Interviewer: Which surface of the target does this minibinder cover?

Designer: It lies across helices, loops and a strand edge of an (R)-specific enoyl-CoA hydratase from Alphaproteobacteria, a largely hydrophobic patch with some charged residues. All structures and binding outcomes here are computed, not measured.

Interviewer: The target sequence is: MSLADVLTRNEFTWTPRQADFDAFARISGDDNPIHVDPAFSARTRFGRTVSHGMLLYARVFGHLEALYPGRKHDLQTLMFPNPSYADEELVLSFAESPDQPGRIMIEIRRSGDGAVTLSGTCDLGEMS

The 63-residue binder starts as: MDLEELKKEVDKAEEGGASISEAAELVPAGYKIIEEAEEIDPEALELFRRAVKLLKKHAPGYY

Predicted starting complex, target first:
Amino acid sequence: MSLADVLTRNEFTWTPRQADFDAFARISGDDNPIHVDPAFSARTRFGRTVSHGMLLYARVFGHLEALYPGRKHDLQTLMFPNPSYADEELVLSFAESPDQPGRIMIEIRRSGDGAVTLSGTCDLGEMS
Amino acid sequence: MDLEELKKEVDKAEEGGASISEAAELVPAGYKIIEEAEEIDPEALELFRRAVKLLKKHAPGYY
């Protein structure tokens, strides 16, 4: 890992819980049983309840606010390639793009196997 | 962003369409209003749900 990578990269951990999914379902109205019903989810290809993608994004936004206070976060891409499970640790990574100043590469991955559960990019604006 | 401003921005995004960047600001704004409120505000919940719907249009995945 280069010194530049160390200076421009921030990582955080978070272990979501079933209660987090239940609360988000109530406020978002998205109560699809894959998020809130462990017995139902046990019978799906997931095997366990999974997070809403938008809960993951809400968490990402909180970190962006803390990392880059007062700057606008112009989201450019957002996708959810793999599920995030209750009670399984996630790593949230925020890295400045070496090729595009002000572009932040955003990733959430599962600690256990490295699978990416959120991938995105945003462009930081200046305060005006 | 307060509740009155969020309402204006959600209405605007629904009427004219929103880029991913425009929709993306509305979701955490609504979430923060709900989290910080002492009591559940039905208007804030409705606006949050509409903001989530707007952003989901731009975010591929099953979750």

Each step mutates the parent sequence, the best binder so far. What comes of p.Ile20Glu, p.Ser21Ala and p.Ala59Ile together?

Designer: Binder Ile20 rests on the target strand from Leu75 to Thr77, Ser21 hydrogen-bonds to target Asp74 and Leu75, and Ala59, in the tail loop, touches target Leu78 and Phe80. Computed binding drops sharply, and no reliable pose emerges. Putting charge at a hydrophobic contact may be responsible, but the mutations aren't separated.

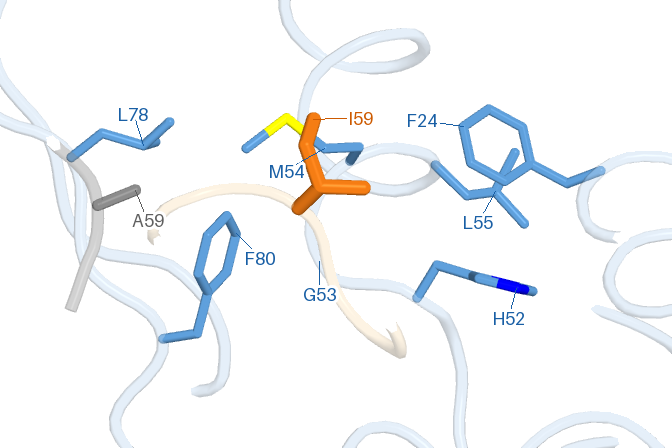
Mutation p.Ala59Ile, laid onto the parent's pose, with the old side chain gray, the new orange, and target residues including Met54, Leu78 and Phe80 blue. In every panel, a dashed line is a polar contact in that particular model; the description keeps to bonds found in a majority of the models.

Interviewer: What about p.Leu45Ile?

Designer: Leu45, in binder helix 3, leans on target Ile27. Predicted binding holds steady. Isoleucine makes the same contact, and the parent sequence stays.

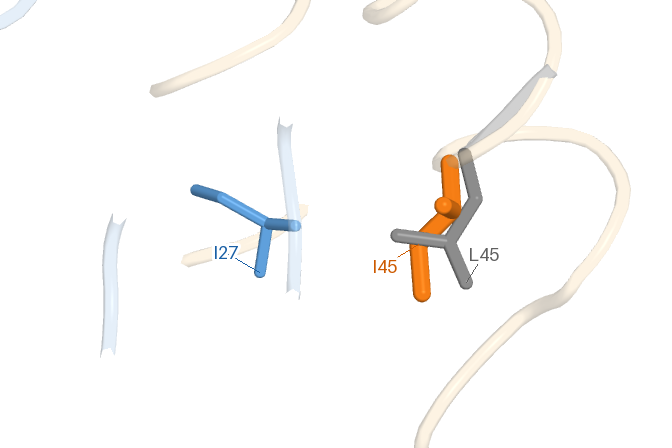
Mutation p.Leu45Ile beside target Ile27.

Interviewer: And p.Ile20Trp with p.Pro60Leu?

Designer: Ile20 covers the target strand, while Pro60 touches target Met79 and pairs backbones with Phe80. This step is predicted to diminish binding. Both new residues add hydrogen bonds to the target backbone, but binder Val52 and Lys56 leave target Met54, suggesting that helix 3 sits less snugly.

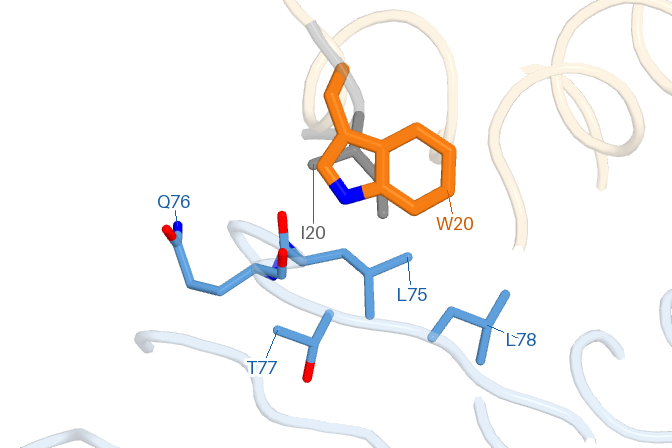
Mutation p.Ile20Trp along target Leu75 to Leu78.

Interviewer: How do p.Arg49Ala and p.Leu55Glu fare?

Designer: Arg49 hydrogen-bonds to the target backbone at Arg26 and Ile27, and Leu55 nestles against target Met54, Tyr57 and Leu78. The variant is far less likely to bind, by the model, and has no dependable placement. Burying glutamate among hydrophobic groups is a plausible cause.

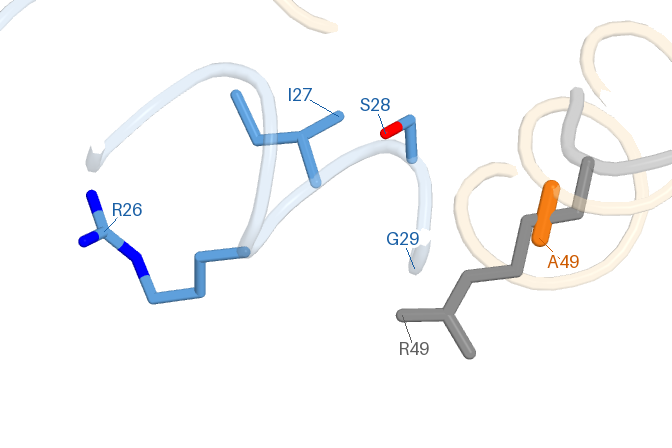
Mutation p.Arg49Ala near target Arg26 to Gly29.

Interviewer: What does p.Val52Ile do?

Designer: Val52, in helix 3, touches target Met54. Computed binding goes up. Isoleucine also reaches target Phe24 and Ser28, so its extra carbon probably fills a gap. Although binder Ser21 loses its hydrogen bond to target Asp74, this becomes the parent sequence.

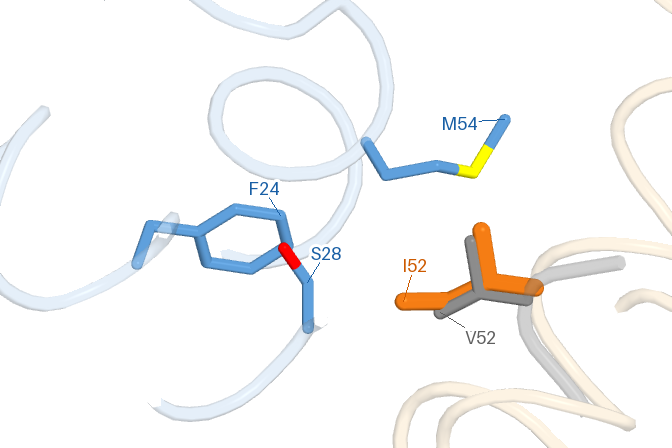
Mutation p.Val52Ile among target Phe24, Ser28 and Met54.

Interviewer: And p.Leu55Trp?

Designer: Leucine there meets target Met54, Tyr57 and Leu78. The mutation is predicted to diminish binding greatly. Tryptophan misses Tyr57, and binder Ile20 comes off the target strand, as though the ring is too bulky to let the binder settle.

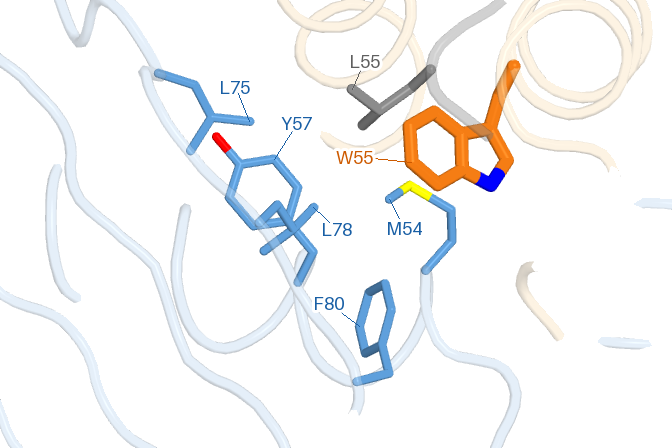
Mutation p.Leu55Trp with target Met54, Tyr57 and Leu78.

Interviewer: What follows from p.Pro28Asn plus p.Leu45Glu?

Designer: Pro28, in helix 2, lies against target Phe61, and Leu45 against target Ile27. The pair is predicted to boost binding and joins the parent sequence. Both contacts survive, while Asn28 hydrogen-bonds to target Tyr57 and Glu45 forms a salt bridge with target Arg26. Binder Lys32 also reaches target Phe61 and Glu65. Either new polar pairing could help, as could removing a proline from a helix.

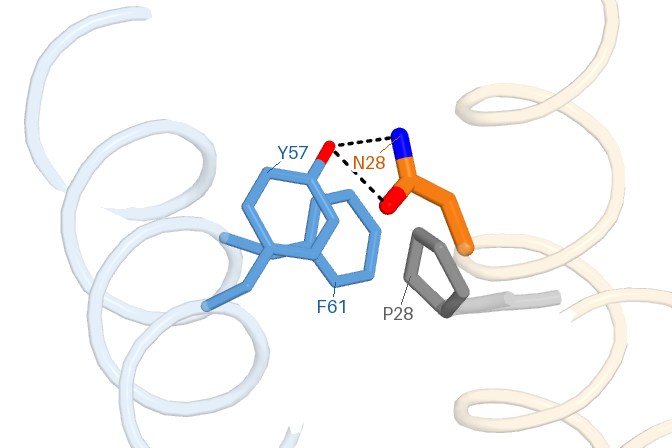
Mutation p.Pro28Asn beside target Tyr57 and Phe61.

Interviewer: How about p.Ile20Trp, p.Ile34Val and p.Ala59Leu?

Designer: Ile20 sits on the target strand, Ile34 on target Ile27, and Ala59 on target Leu78 and Phe80. Computed binding falls steeply. Trp20 extends to target Leu78, Val34 keeps its partner and Leu59 misses Phe80, while binder Lys32 loses its new contacts. Tryptophan is a suspect, having appeared in an earlier setback, but it isn't isolated.

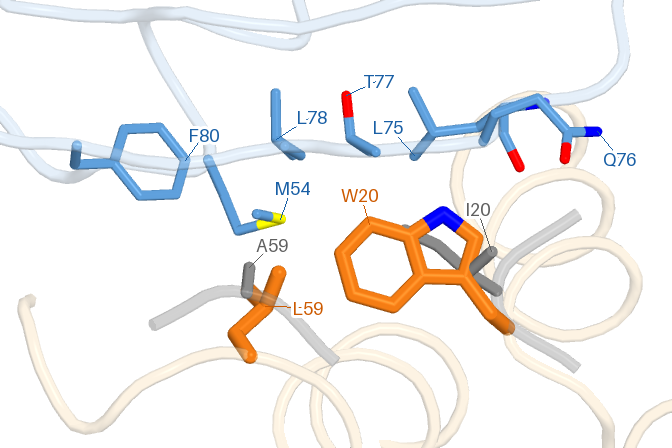
Mutations p.Ile20Trp and p.Ala59Leu near target Leu75 to Leu78 and Phe80.

Interviewer: And p.Lys56Ile with p.Ala59Arg?

Designer: Lys56 forms a salt bridge with target Asp30 and lies along Met54; Ala59 faces target Leu78 and Phe80. By the model, this variant is less likely to bind. Ile56 retains only Met54, and Arg59 trades Phe80 for target Met79. The lost bridge or the charge beside hydrophobic residues could explain it.

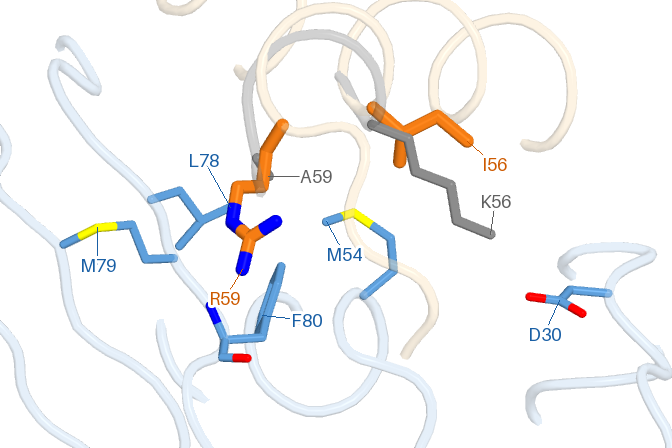
Mutations p.Ala59Arg and p.Lys56Ile with target Asp30, Met54 and Leu78 to Phe80.

Interviewer: What happens with p.Pro60Asn and p.Tyr62Arg?

Designer: Both old residues pair with the backbone of target Phe80, and Tyr62 also contacts target Phe46, Asn82 and Pro83. Predicted binding barely moves, so the parent sequence stands. Arg62 only grazes the target, but binder Tyr63 takes over those side contacts and Asn60 adds a backbone bond to target Leu78, perhaps compensating.

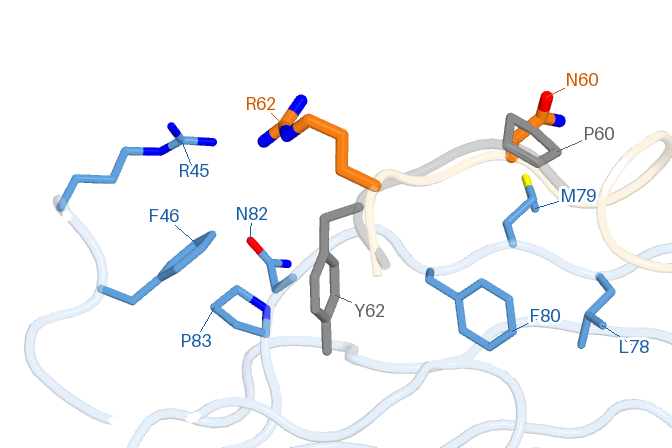
Mutations p.Tyr62Arg and p.Pro60Asn near target Phe46, Phe80, Asn82 and Pro83.

Interviewer: What does p.Leu55Trp do in the current parent sequence?

Designer: Leu55 still touches target Met54, Tyr57 and Leu78. Computed binding again plunges. Tryptophan exchanges the latter two for target Phe80, and binder Ile20 loses part of its hold on the strand, again suggesting limited room.

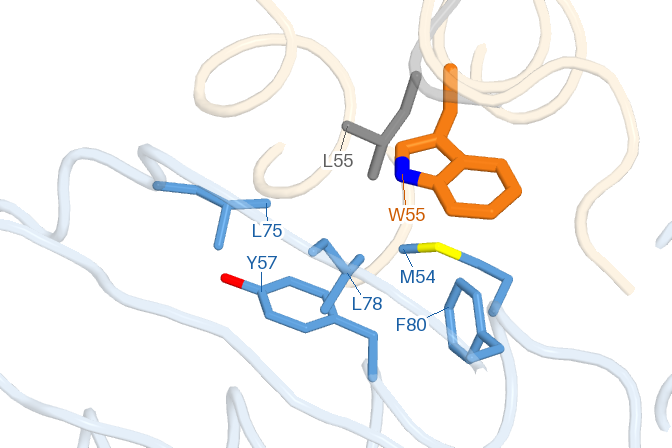
Mutation p.Leu55Trp among target Met54, Tyr57, Leu78 and Phe80.

Interviewer: And p.Arg49Ile with p.Ala59Leu?

Designer: Arg49 now rests on target Ser28 and Gly29, and Ala59 on target Leu78 and Phe80. The variant is about as likely to bind, by the model, and isn't kept. Ile49 preserves both contacts, so the charge seems dispensable; Leu59 touches only Leu78.

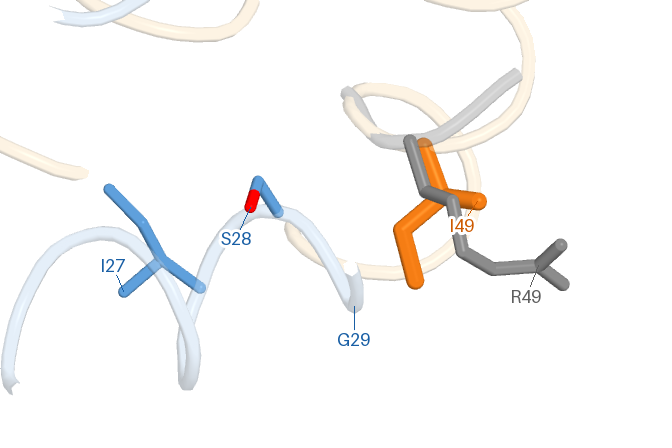
Mutation p.Arg49Ile beside target Ile27, Ser28 and Gly29.

Interviewer: How about p.Ala59Phe and p.Pro60Leu?

Designer: The old pair spans target Leu78 to Phe80. Computed binding is essentially unchanged, and neither mutation carries forward. Phe59 finds target Met54 and Leu78, while Leu60 has no stable partner. The tail apparently can accommodate larger hydrophobic residues.

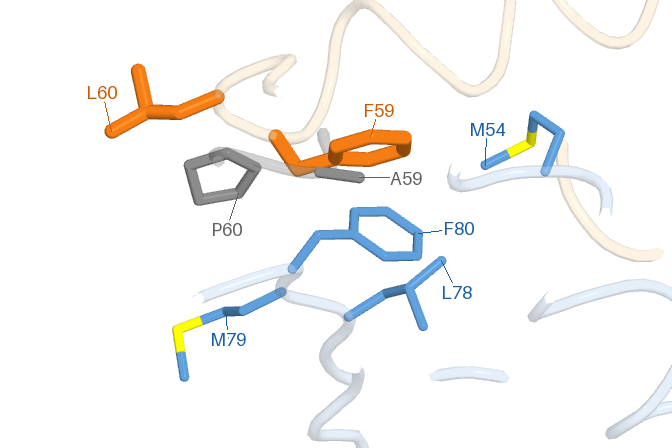
Mutations p.Ala59Phe and p.Pro60Leu with target Met54 and Leu78 to Phe80.

Interviewer: What comes of p.Glu25Arg, p.Asn28Pro and p.Ile52Val?

Designer: Glu25 just brushes target Lys72, Asn28 hydrogen-bonds to target Tyr57, and Ile52 meets target Phe24, Ser28 and Met54. The model makes binding much less likely. Arg25 bridges to target Asp74 but approaches the positive Lys72, Pro28 lacks the hydrogen bond, and Val52 reaches only Met54. Undoing mutations from both earlier gains probably contributes.

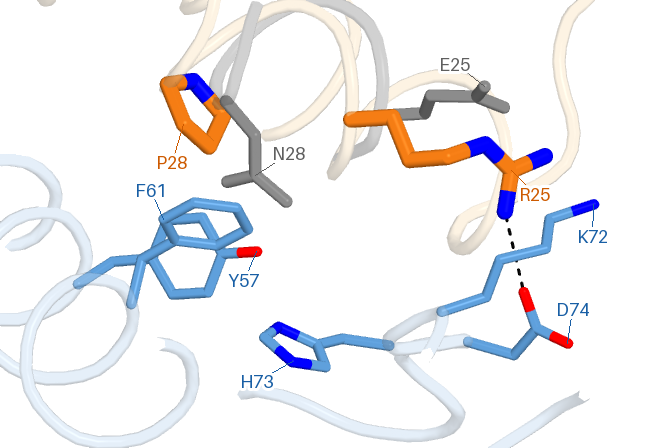
Mutations p.Asn28Pro and p.Glu25Arg near target Tyr57, Phe61, Lys72 and Asp74.

Interviewer: And p.Asn28Tyr with p.His58Trp?

Designer: Asn28 engages target Tyr57 and Phe61, whereas His58 hardly reaches target Leu78. Computed binding goes down a long way. Tyr28 abandons Tyr57 to lie on target Phe61 and Glu65, and Trp58 remains peripheral, making position 28 the likelier cause.

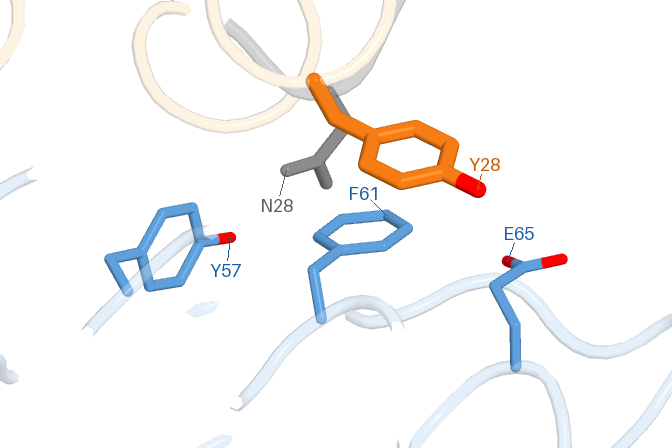
Mutation p.Asn28Tyr with target Tyr57, Phe61 and Glu65.

Interviewer: What about p.Ala24Arg?

Designer: Ala24, in helix 2, sits against target Leu75. This mutation alone is predicted to diminish binding severely. No convincing pose remains, presumably because arginine cannot fit where the helix runs so close to the target.

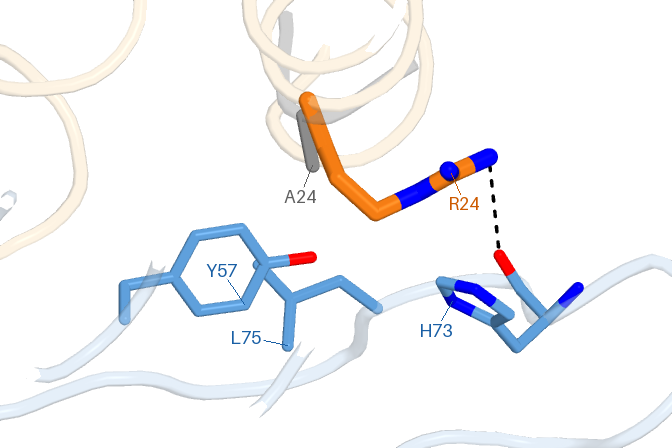
Mutation p.Ala24Arg near target Tyr57, His73 and Leu75.

Interviewer: How do p.Ile20Glu and p.Glu45Leu fare?

Designer: Ile20 covers the target strand, and Glu45 pairs with target Arg26. There is a large fall in computed binding. Glu20 hydrogen-bonds to the target backbone at Leu78 but leaves Gln76, and Leu45 cannot form the salt bridge. Poorer hydrophobic cover and the lost charge pair may both matter.

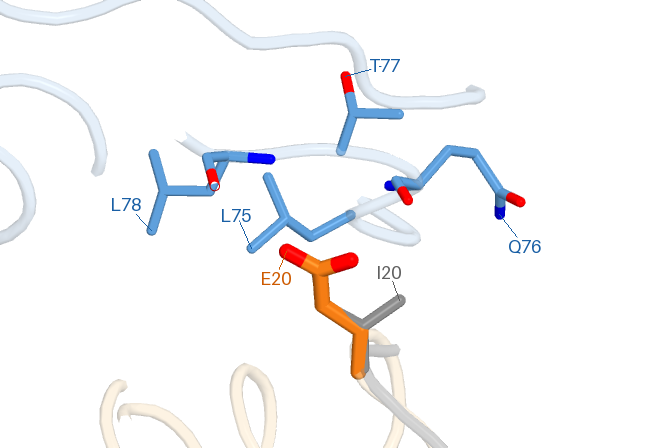
Mutation p.Ile20Glu along target Leu75 to Leu78.

Interviewer: And p.Ala24Ser, p.Ala59Val and p.Tyr62Val?

Designer: Ala24 touches target Leu75, Ala59 target Leu78 and Phe80, and Tyr62 target Phe46, Phe80, Asn82 and Pro83. The variant is more likely to bind, by the model, and becomes the parent sequence. Ser24 adds target Tyr57, Val59 keeps both partners, and Val62 retains Phe80 while binder Tyr63 picks up Phe46. Other contacts disappear, including those of binder Ile52 with target Phe24 and Ser28, so the contacts don't clearly explain the gain.

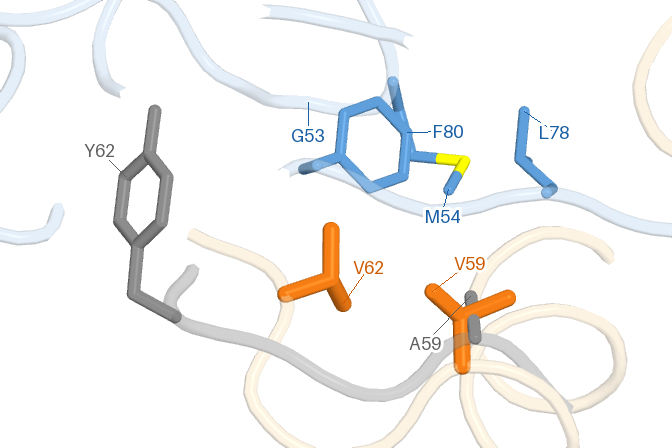
Mutations p.Tyr62Val and p.Ala59Val near target Met54, Leu78 and Phe80, with the old binder laid onto the new pose.

Interviewer: What do p.Ile40Tyr, p.Glu45Gln and p.Tyr63Met do?

Designer: Ile40 and Glu45 both engage target Arg26, while Tyr63 touches target Ile34 and Phe46 and pairs backbones with Gly53. Predicted binding stays level, and the parent sequence remains. Tyr40 has no lasting contact, Gln45 hydrogen-bonds to the Arg26 backbone, and Met63 keeps the packing with a backbone bond to target His35. These exchanges may roughly cancel.

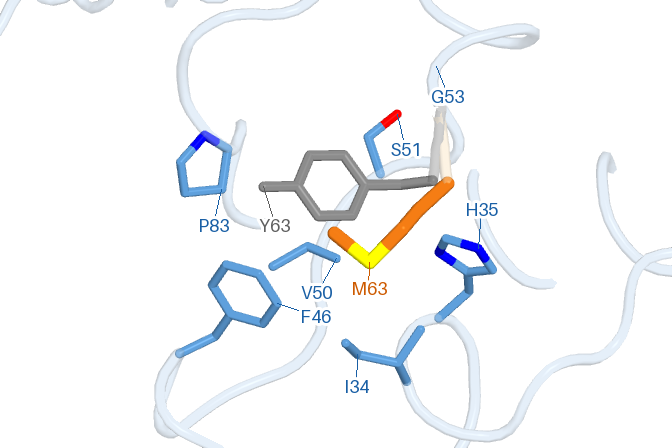
Mutation p.Tyr63Met among target Ile34, His35, Phe46 and Gly53.

Interviewer: Which design is best overall?

Designer: The one carrying p.Ala24Ser, p.Pro28Asn, p.Leu45Glu, p.Val52Ile, p.Ala59Val and p.Tyr62Val. Its computed binding is far above that of the starting design, and its interface is confidently predicted.

Its sequence is: MDLEELKKEVDKAEEGGASISEASELVNAGYKIIEEAEEIDPEAEELFRRAIKLLKKHVPGVY

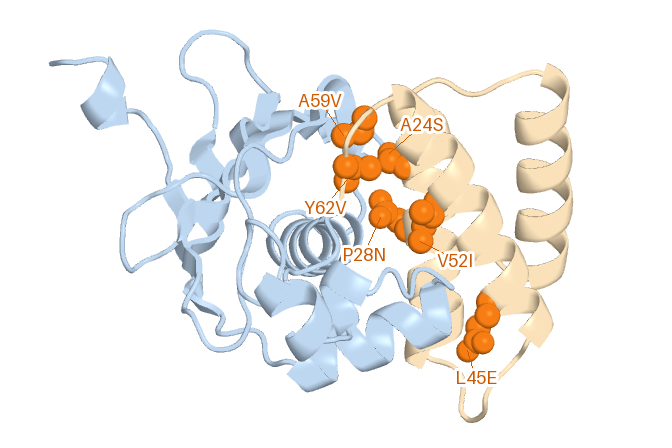
The whole final complex, with the target pale blue, the binder pale orange, and side chains that differ from the start as orange spheres.

Interviewer: What does this target want from a binder?

Designer: The predictions favor medium-sized hydrophobic side chains at the core: binder Ile20 on the target strand, and Ile52 and Leu55 around target Met54. Binder Tyr31 and Phe48 cover target Ile27, though neither is varied here. Binder position 24 suits a small residue, and position 28 an asparagine that hydrogen-bonds to target Tyr57.

Around that core, the favored design pairs binder Lys32, Glu45 and Lys56 with target Glu65, Arg26 and Asp30, although glutamine appears acceptable at 45. Binder position 49 and the tail are more forgiving, with valines at 59 and 62 resting on target Phe80.

The predictions most clearly disfavor tryptophan at binder position 55 and arginine at 24. On evidence from combined mutations only, they also argue against glutamate at 20 or 55, tryptophan at 20, and proline or tyrosine at 28.